The starting design is a 64-residue minibinder set against an archaeal THUMP domain-containing protein.

Target: MIKVFYFKNRNELKNFLESLKNKFLKGEGEFIYRISGNKLLLFYNGEIEGGNIAYVINKIEEIPELLKDYEFKSFAVRSKRNNSMEDNRIVGKMIKEKMGKIVDLENPDIKVILDDIDGLTIFFIK

Starting design: QEFSKEFPIFYYIGDIKIGIRKEGSDWFGRVNDDEFSVNTDQEEFVEILFEKYKEVREKILAAQ

The predicted pose of the binder on its target:
Amino acid sequence: MIKVFYFKNRNELKNFLESLKNKFLKGEGEFIYRISGNKLLLFYNGEIEGGNIAYVINKIEEIPELLKDYEFKSFAVRSKRNNSMEDNRIVGKMIKEKMGKIVDLENPDIKVILDDIDGLTIFFIK
Amino acid sequence: QEFSKEFPIFYYIGDIKIGIRKEGSDWFGRVNDDEFSVNTDQEEFVEILFEKYKEVREKILAAQ
């Protein structure tokens, strides 16, 4: 599983990581992680509650195929990357045109969120 | 030589080095000197990665 977590502050992130280390000390699973500010990206085997299921991508053109199994009618793209307006425009156009979905910036069925975390590009759905 | 490329993303679990590389839909992993690839599913990739990690860990423990 790959998940992304957003924390209010560094102490909450550190406490969460410590709880994971304690949980997994007895061989109940394995994880590796990347940190960028108050953001945590986990690659793990085992059971972890919370966070957002994340998809690692090389190119934004990968997003429609990764969304194909999700049921939704409307969406909004809300990138957290530095070029967020360009991301929102291009990814929004791809989902609209390739998947036939409706843009709804106010009340979407799903939000498609892009982020860069320590050299990795991800997206997730909310 | 599809596994000769640099692994730009590295992680450590103890002394075991884990490399991850993604090209399009293809995932490439390395655990110390053991390399592998998966060409679609990132969940399958993560499962295989940690199975390889366990195998390498057991070999190291058995050598001690």

All structures here are computed, and each effect reflects a prediction of the interface rather than a measurement.

The binder lays strands and a helix across the target's sheet. Its Ile18, Ile20, Trp27, Val46 and Phe50 cover a hydrophobic patch around target Ile2, Ile32 and Phe43. At the edges, binder Lys22 forms a salt bridge with target Glu62, and binder Lys54 and Arg57 pair with target Glu30.

## Design 1: Lys5Leu and Pro8Phe

We examine predicted binding for Lys5Leu with Pro8Phe, and the result is a gain over the starting design. Neither original residue holds a steady contact. Now Leu5, in a loop, rests against target Arg34, and Phe8, in the first strand, grazes target Phe31 and Tyr33. The binder shifts, bringing its Phe7 onto target Ile32 while its Ile9 and Tyr11 lose contacts. We cannot divide the credit, and both substitutions enter the parent sequence.

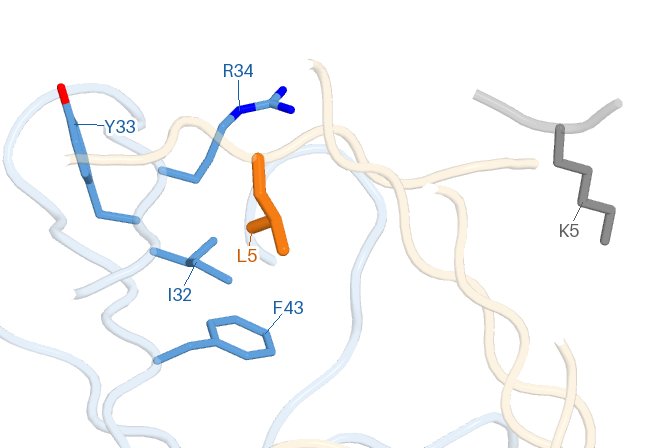
Lys5Leu near target Ile32, Tyr33, Arg34 and Phe43, with the old binder overlaid on the new pose, the old side chain gray, the new one orange and target residues blue. Only one of the repeated predictions is pictured each time, with dashes for its possible hydrogen bonds; the description keeps to bonds found in a majority of the models.

## Design 2: Glu6Ala

The thing to know about Glu6Ala is that it greatly weakens the predicted interaction. Glu6, in the first strand, only brushes target Tyr33, whereas Ala6 makes a backbone hydrogen bond to target Arg34. These contacts do not explain the loss. Glu6 stays.

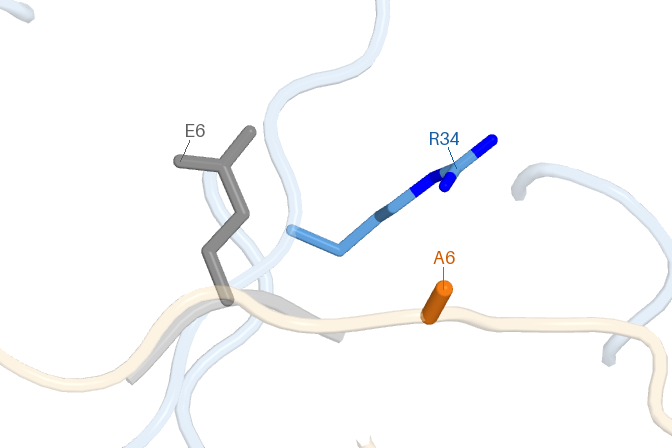
Glu6Ala beside target Arg34, with the old binder overlaid on the new pose.

## Design 3: Val46Phe

Val46Phe is predicted to be strongly affinity-reducing. In the parent sequence, this helix valine sits against target Ile2 and Phe43. With phenylalanine, the model cannot place the binder reliably, so crowding by the larger ring is only a guess.

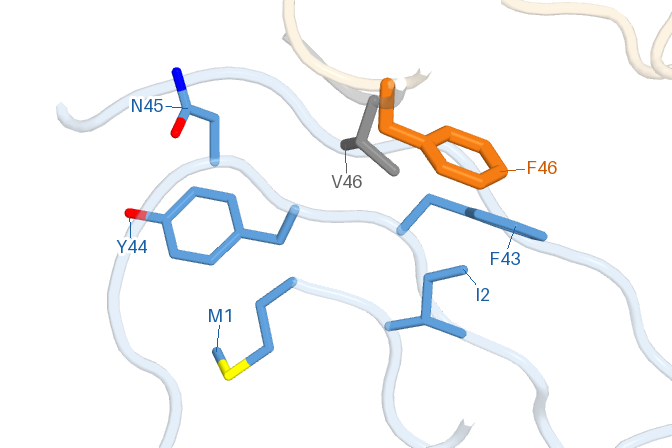
Val46Phe with target Met1, Ile2, Phe43, Tyr44 and Asn45.

## Design 4: Glu23Val and Glu47Gln

In the prediction, Glu23Val with Glu47Gln performs far worse than the parent sequence. Before and after, position 23 in the second strand skims target Asn58, and position 47 in the helix skims target Asn45. The pair removes negative charge, but the contacts reveal neither the cause nor which substitution is responsible.

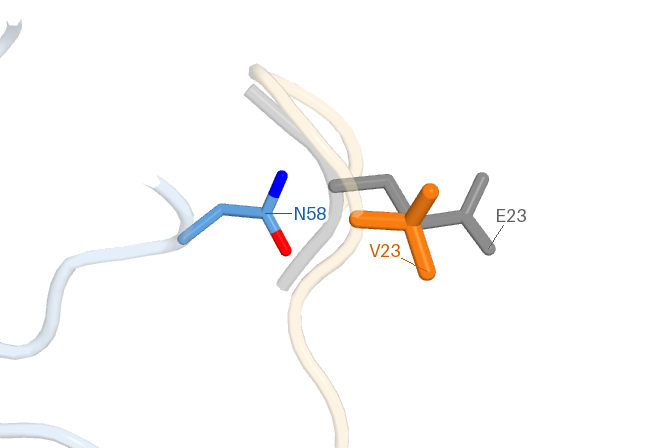
Glu23Val beside target Asn58.

## Design 5: Phe7Leu

Our model suggests that Phe7Leu enhances recognition of the target. Phe7, in the first strand, leans on target Ile32, while Leu7 makes only light contact along target Glu30 to Tyr33. Perhaps the smaller side chain lets the strand settle more comfortably, though the contacts do not establish that. Leu7 joins the parent sequence.

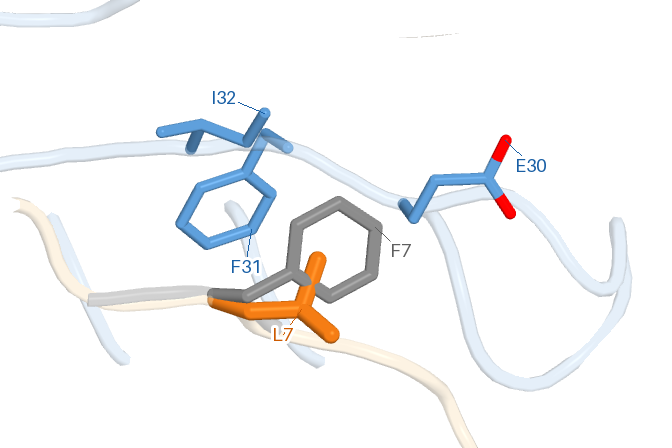
Phe7Leu with target Glu30, Phe31 and Ile32.

## Design 6: Leu49Phe

Here Leu49Phe sharply lowers predicted binding. Either side chain reaches from the helix to target Ile32, but changes appear elsewhere. Binder Phe3, which in the parent sequence nestles against target Arg34, Leu41 and Ile117, loses that hold. New contacts from binder Leu5 and Lys22 apparently do not compensate.

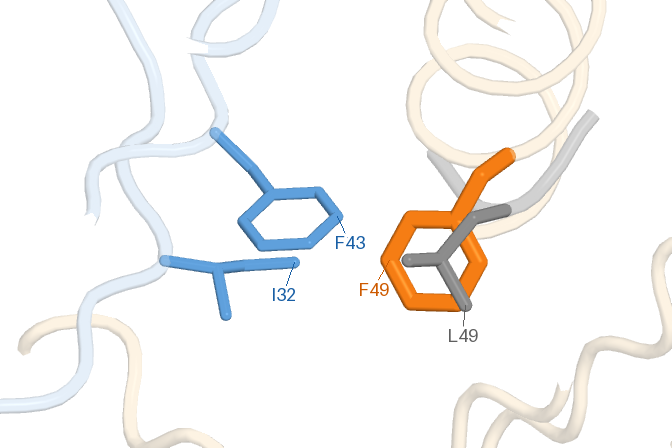
Leu49Phe with target Ile32 and Phe43.

## Design 7: Leu49Tyr

For Leu49Tyr, the computed result is a large loss of binding relative to the parent sequence. Tyrosine also keeps the contact with target Ile32, and binder Tyr53 and Lys54 gain contacts nearby. Yet binder Phe3 again comes away, this time from target Leu41, Ile117 and Asp118. I infer that an aromatic ring at 49 is too bulky to coexist with the seated N-terminal segment, so Leu49 stays.

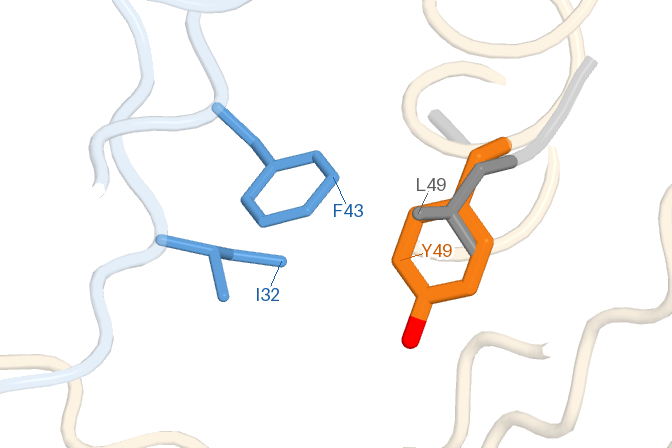
Leu49Tyr with target Ile32 and Phe43.

## Design 8: Lys22Asn

Lys22Asn weakens the modelled interaction considerably. From the second strand, Lys22 lies along target Val56, makes a backbone hydrogen bond with target Asn58 and pairs with target Glu62. Short, neutral asparagine only grazes this region, and binder Phe3 loses contacts too. Both the reach and the charge of lysine probably matter.

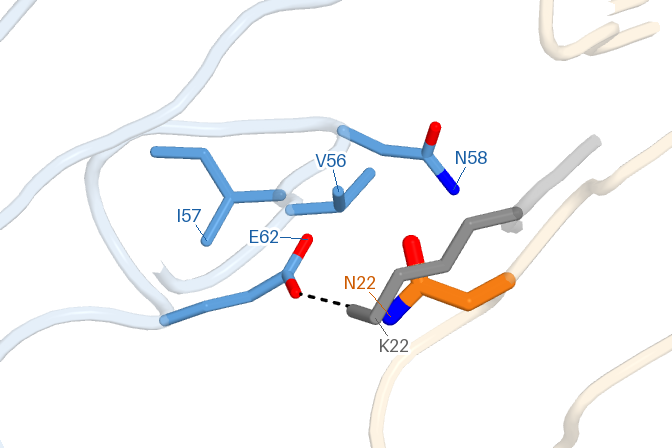
Lys22Asn with target Val56, Ile57, Asn58 and Glu62.

## Design 9: Phe8Arg

The prediction classes Phe8Arg as affinity-reducing. In the current parent sequence, Phe8 fits against target Lys21, Phe24 and Phe31, and its backbone pairs with that of Phe31. Arg8 instead lies against target Tyr33 and pairs with its backbone. The pose shifts, and binder Phe3 loses contacts while binder Ile20 and Val46 gain some. A positive charge plausibly suits this largely nonpolar site poorly, especially beside target Lys21.

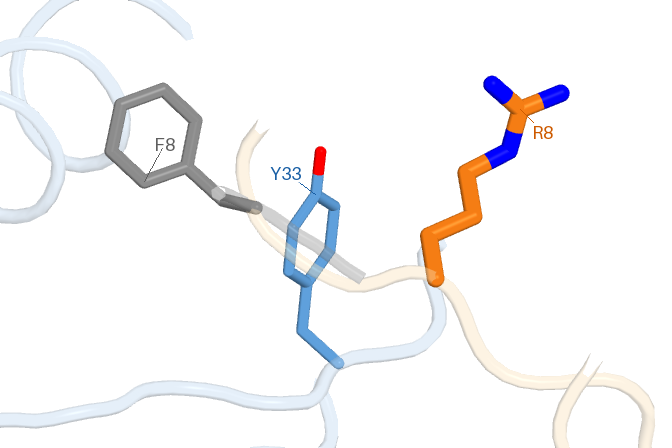
Phe8Arg beside target Tyr33, with the old binder overlaid on the new pose.

## Design 10: Ile20Met

Against the target, Ile20Met is predicted to perform about on par with the parent sequence. Methionine keeps this second-strand position's contact with target Phe43 and also reaches target Leu120. The site seems to accept either hydrophobic side chain, but the added reach brings no clear benefit, and Ile20 stays.

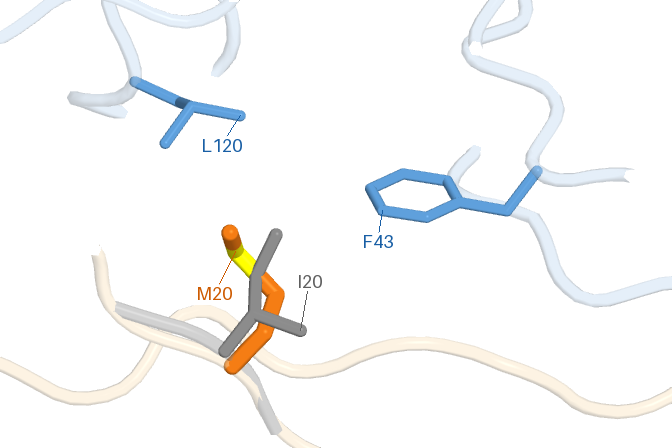
Ile20Met with target Phe43 and Leu120.

## Design 11: Phe50Ser

Our model suggests that Phe50Ser severely hinders recognition. Phe50 projects from the helix into the middle of the site, meeting target Glu30 to Ile32 and Phe43 to Asn45. Serine retains only a faint touch on Ile32. Binder Val46 picks up target Phe43 and Tyr44, but this presumably cannot replace the surface buried by the ring.

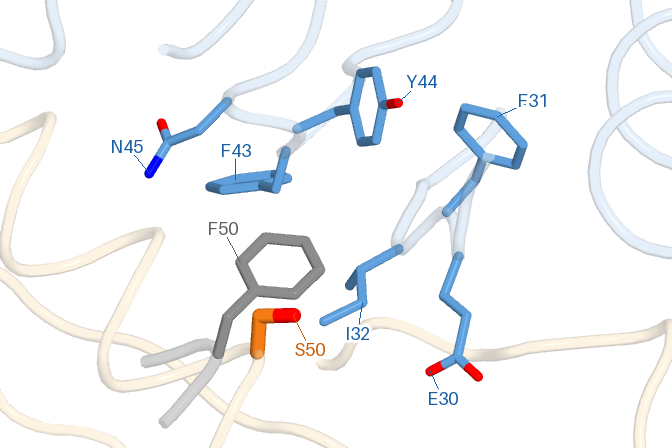
Phe50Ser with target Glu30, Phe31, Ile32, Phe43, Tyr44 and Asn45.

## Design 12: Phe8Ile

Here Phe8Ile lowers predicted binding. Isoleucine preserves the backbone pairing with target Phe31 and the contacts with target Lys21 and Phe31, but trades target Phe24 for Leu20 and Tyr33. Binder Glu6 and Val46 also gain contacts. Hydrophobicity alone seems insufficient, and a ring that reaches Phe24 may fit better.

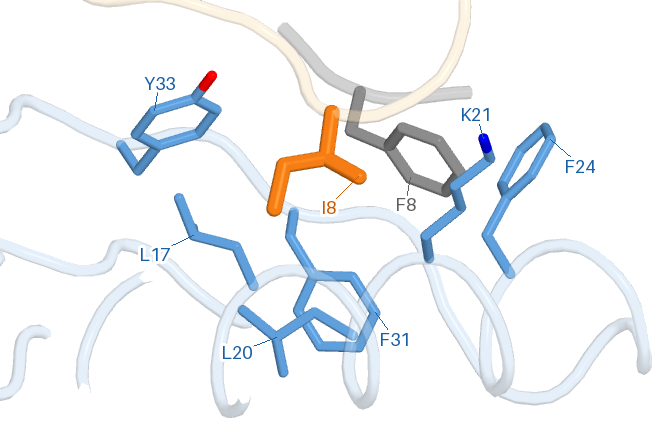
Phe8Ile with target Leu17, Leu20, Lys21, Phe24, Phe31 and Tyr33.

## Design 13: Val46Phe

Examined on the parent sequence that now carries Leu7, Val46Phe gives a large loss in predicted binding. This time there is a pose to read. Phe46 keeps valine's contact with target Ile2 and adds target Phe43, and binder Glu6 gains a hydrogen bond. However, binder Leu49 loses target Ile32, and binder Phe50 loses target Glu30 and Phe31. The ring probably displaces its helix neighbors, which would also fit the earlier result.

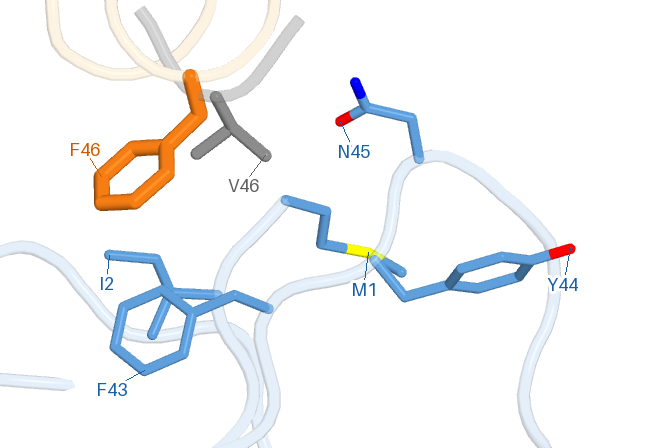
Val46Phe among target Met1, Ile2, Phe43, Tyr44 and Asn45.

## Design 14: Tyr53Gln

Tyr53Gln greatly weakens the computed interaction. Tyr53, on the helix, rests against target Glu30. Glutamine keeps that contact, adds target Phe24 and hydrogen-bonds to the backbone of target Phe31. But the binder shifts, and although its Lys22 and Val46 gain contacts, its Phe3 leaves target Arg34, Leu41 and Ile117. The local gains may come at the expense of the overall fit.

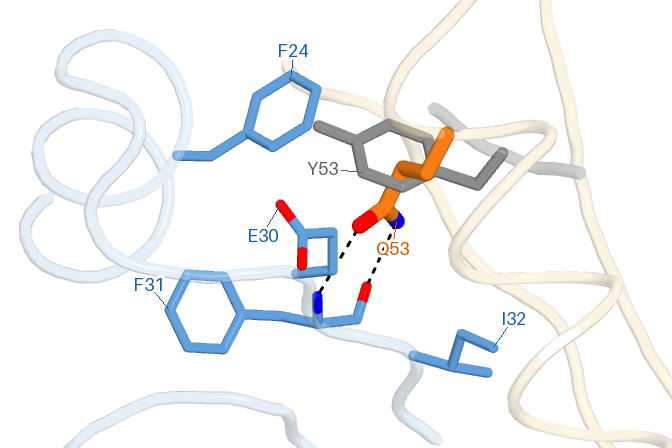
Tyr53Gln with target Phe24, Glu30, Phe31 and Ile32, with the old binder overlaid on the new pose.

## Design 15: Phe10Pro

Phe10Pro comes out as affinity-enhancing in the model. Both residues contact target Leu25 and Glu28 from the loop after the first strand, so new partners do not explain the gain. Proline restricts the backbone and may hold this loop in a suitable shape. Pro10 enters the parent sequence.

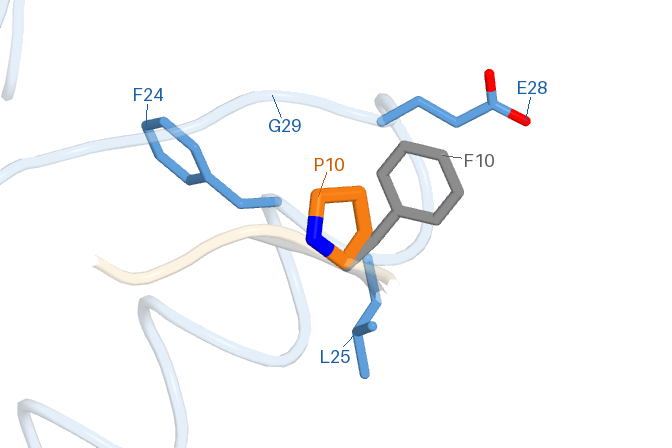
Phe10Pro with target Phe24, Leu25, Glu28 and Gly29.

## Design 16: Phe8Pro

Phe8Pro, which restores the starting residue, is predicted to perform far worse than the parent sequence. Proline still touches target Phe31 and makes a backbone hydrogen bond to target Lys21, but it gives up the ring's packing with target Lys21, Phe24 and Leu25. The backbone pairing with Phe31 also goes, consistent with proline lacking an amide hydrogen. Binder Pro10 loses its contacts, while binder Val46 and Lys54 gain some. Phe8 stays.

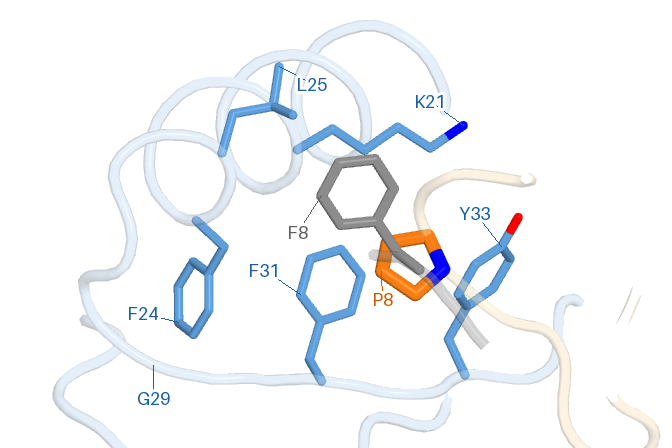
Phe8Pro with target Lys21, Phe24, Leu25, Gly29, Phe31 and Tyr33.

## What the target wants

The best sequence is design 15, carrying Lys5Leu, Phe7Leu, Pro8Phe and Phe10Pro. Its interface is modelled with confidence, and its predicted binding is far better than the starting design's.

Final design: QEFSLELFIPYYIGDIKIGIRKEGSDWFGRVNDDEFSVNTDQEEFVEILFEKYKEVREKILAAQ

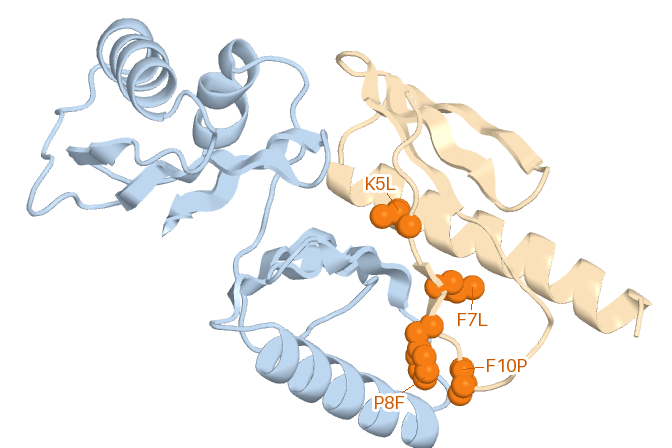
The final complex, with the target pale blue, the binder pale orange and side chains that differ from the start as orange spheres.

The predictions favor a hydrophobic center with closely matched sizes. The binder's helix does best with a large ring at 50, flanked by the smaller Val46 and Leu49 over target Ile2 and Ile32, and with tyrosine kept at 53. Position 20 accepts isoleucine or methionine against target Phe43, while the long, positive Lys22 reaches target Glu62. Binder Gln42, bonded to the target backbone, and Arg57, paired with target Glu30, persist throughout from start to final design as end points of comparison, but neither is tested.

They also favor a first strand paired with target Phe31 and Tyr33, carrying Glu6, Leu7 and an aromatic Phe8 directed at target Phe24, with proline at 10. Ahead of it, binder Leu5 covers target Ile32 and Phe43, and binder Phe3 sits among target Arg34, Leu41 and Ile117. Phe3 is never substituted, but its loosening accompanies several predicted losses.

The models argue against aromatic rings at 46 or 49, shortening 6, 22 or 50, replacing the ring at 8 or 53, and neutralizing 23 and 47 together. An added contact is a poor guide when the rest of the interface moves to accommodate it.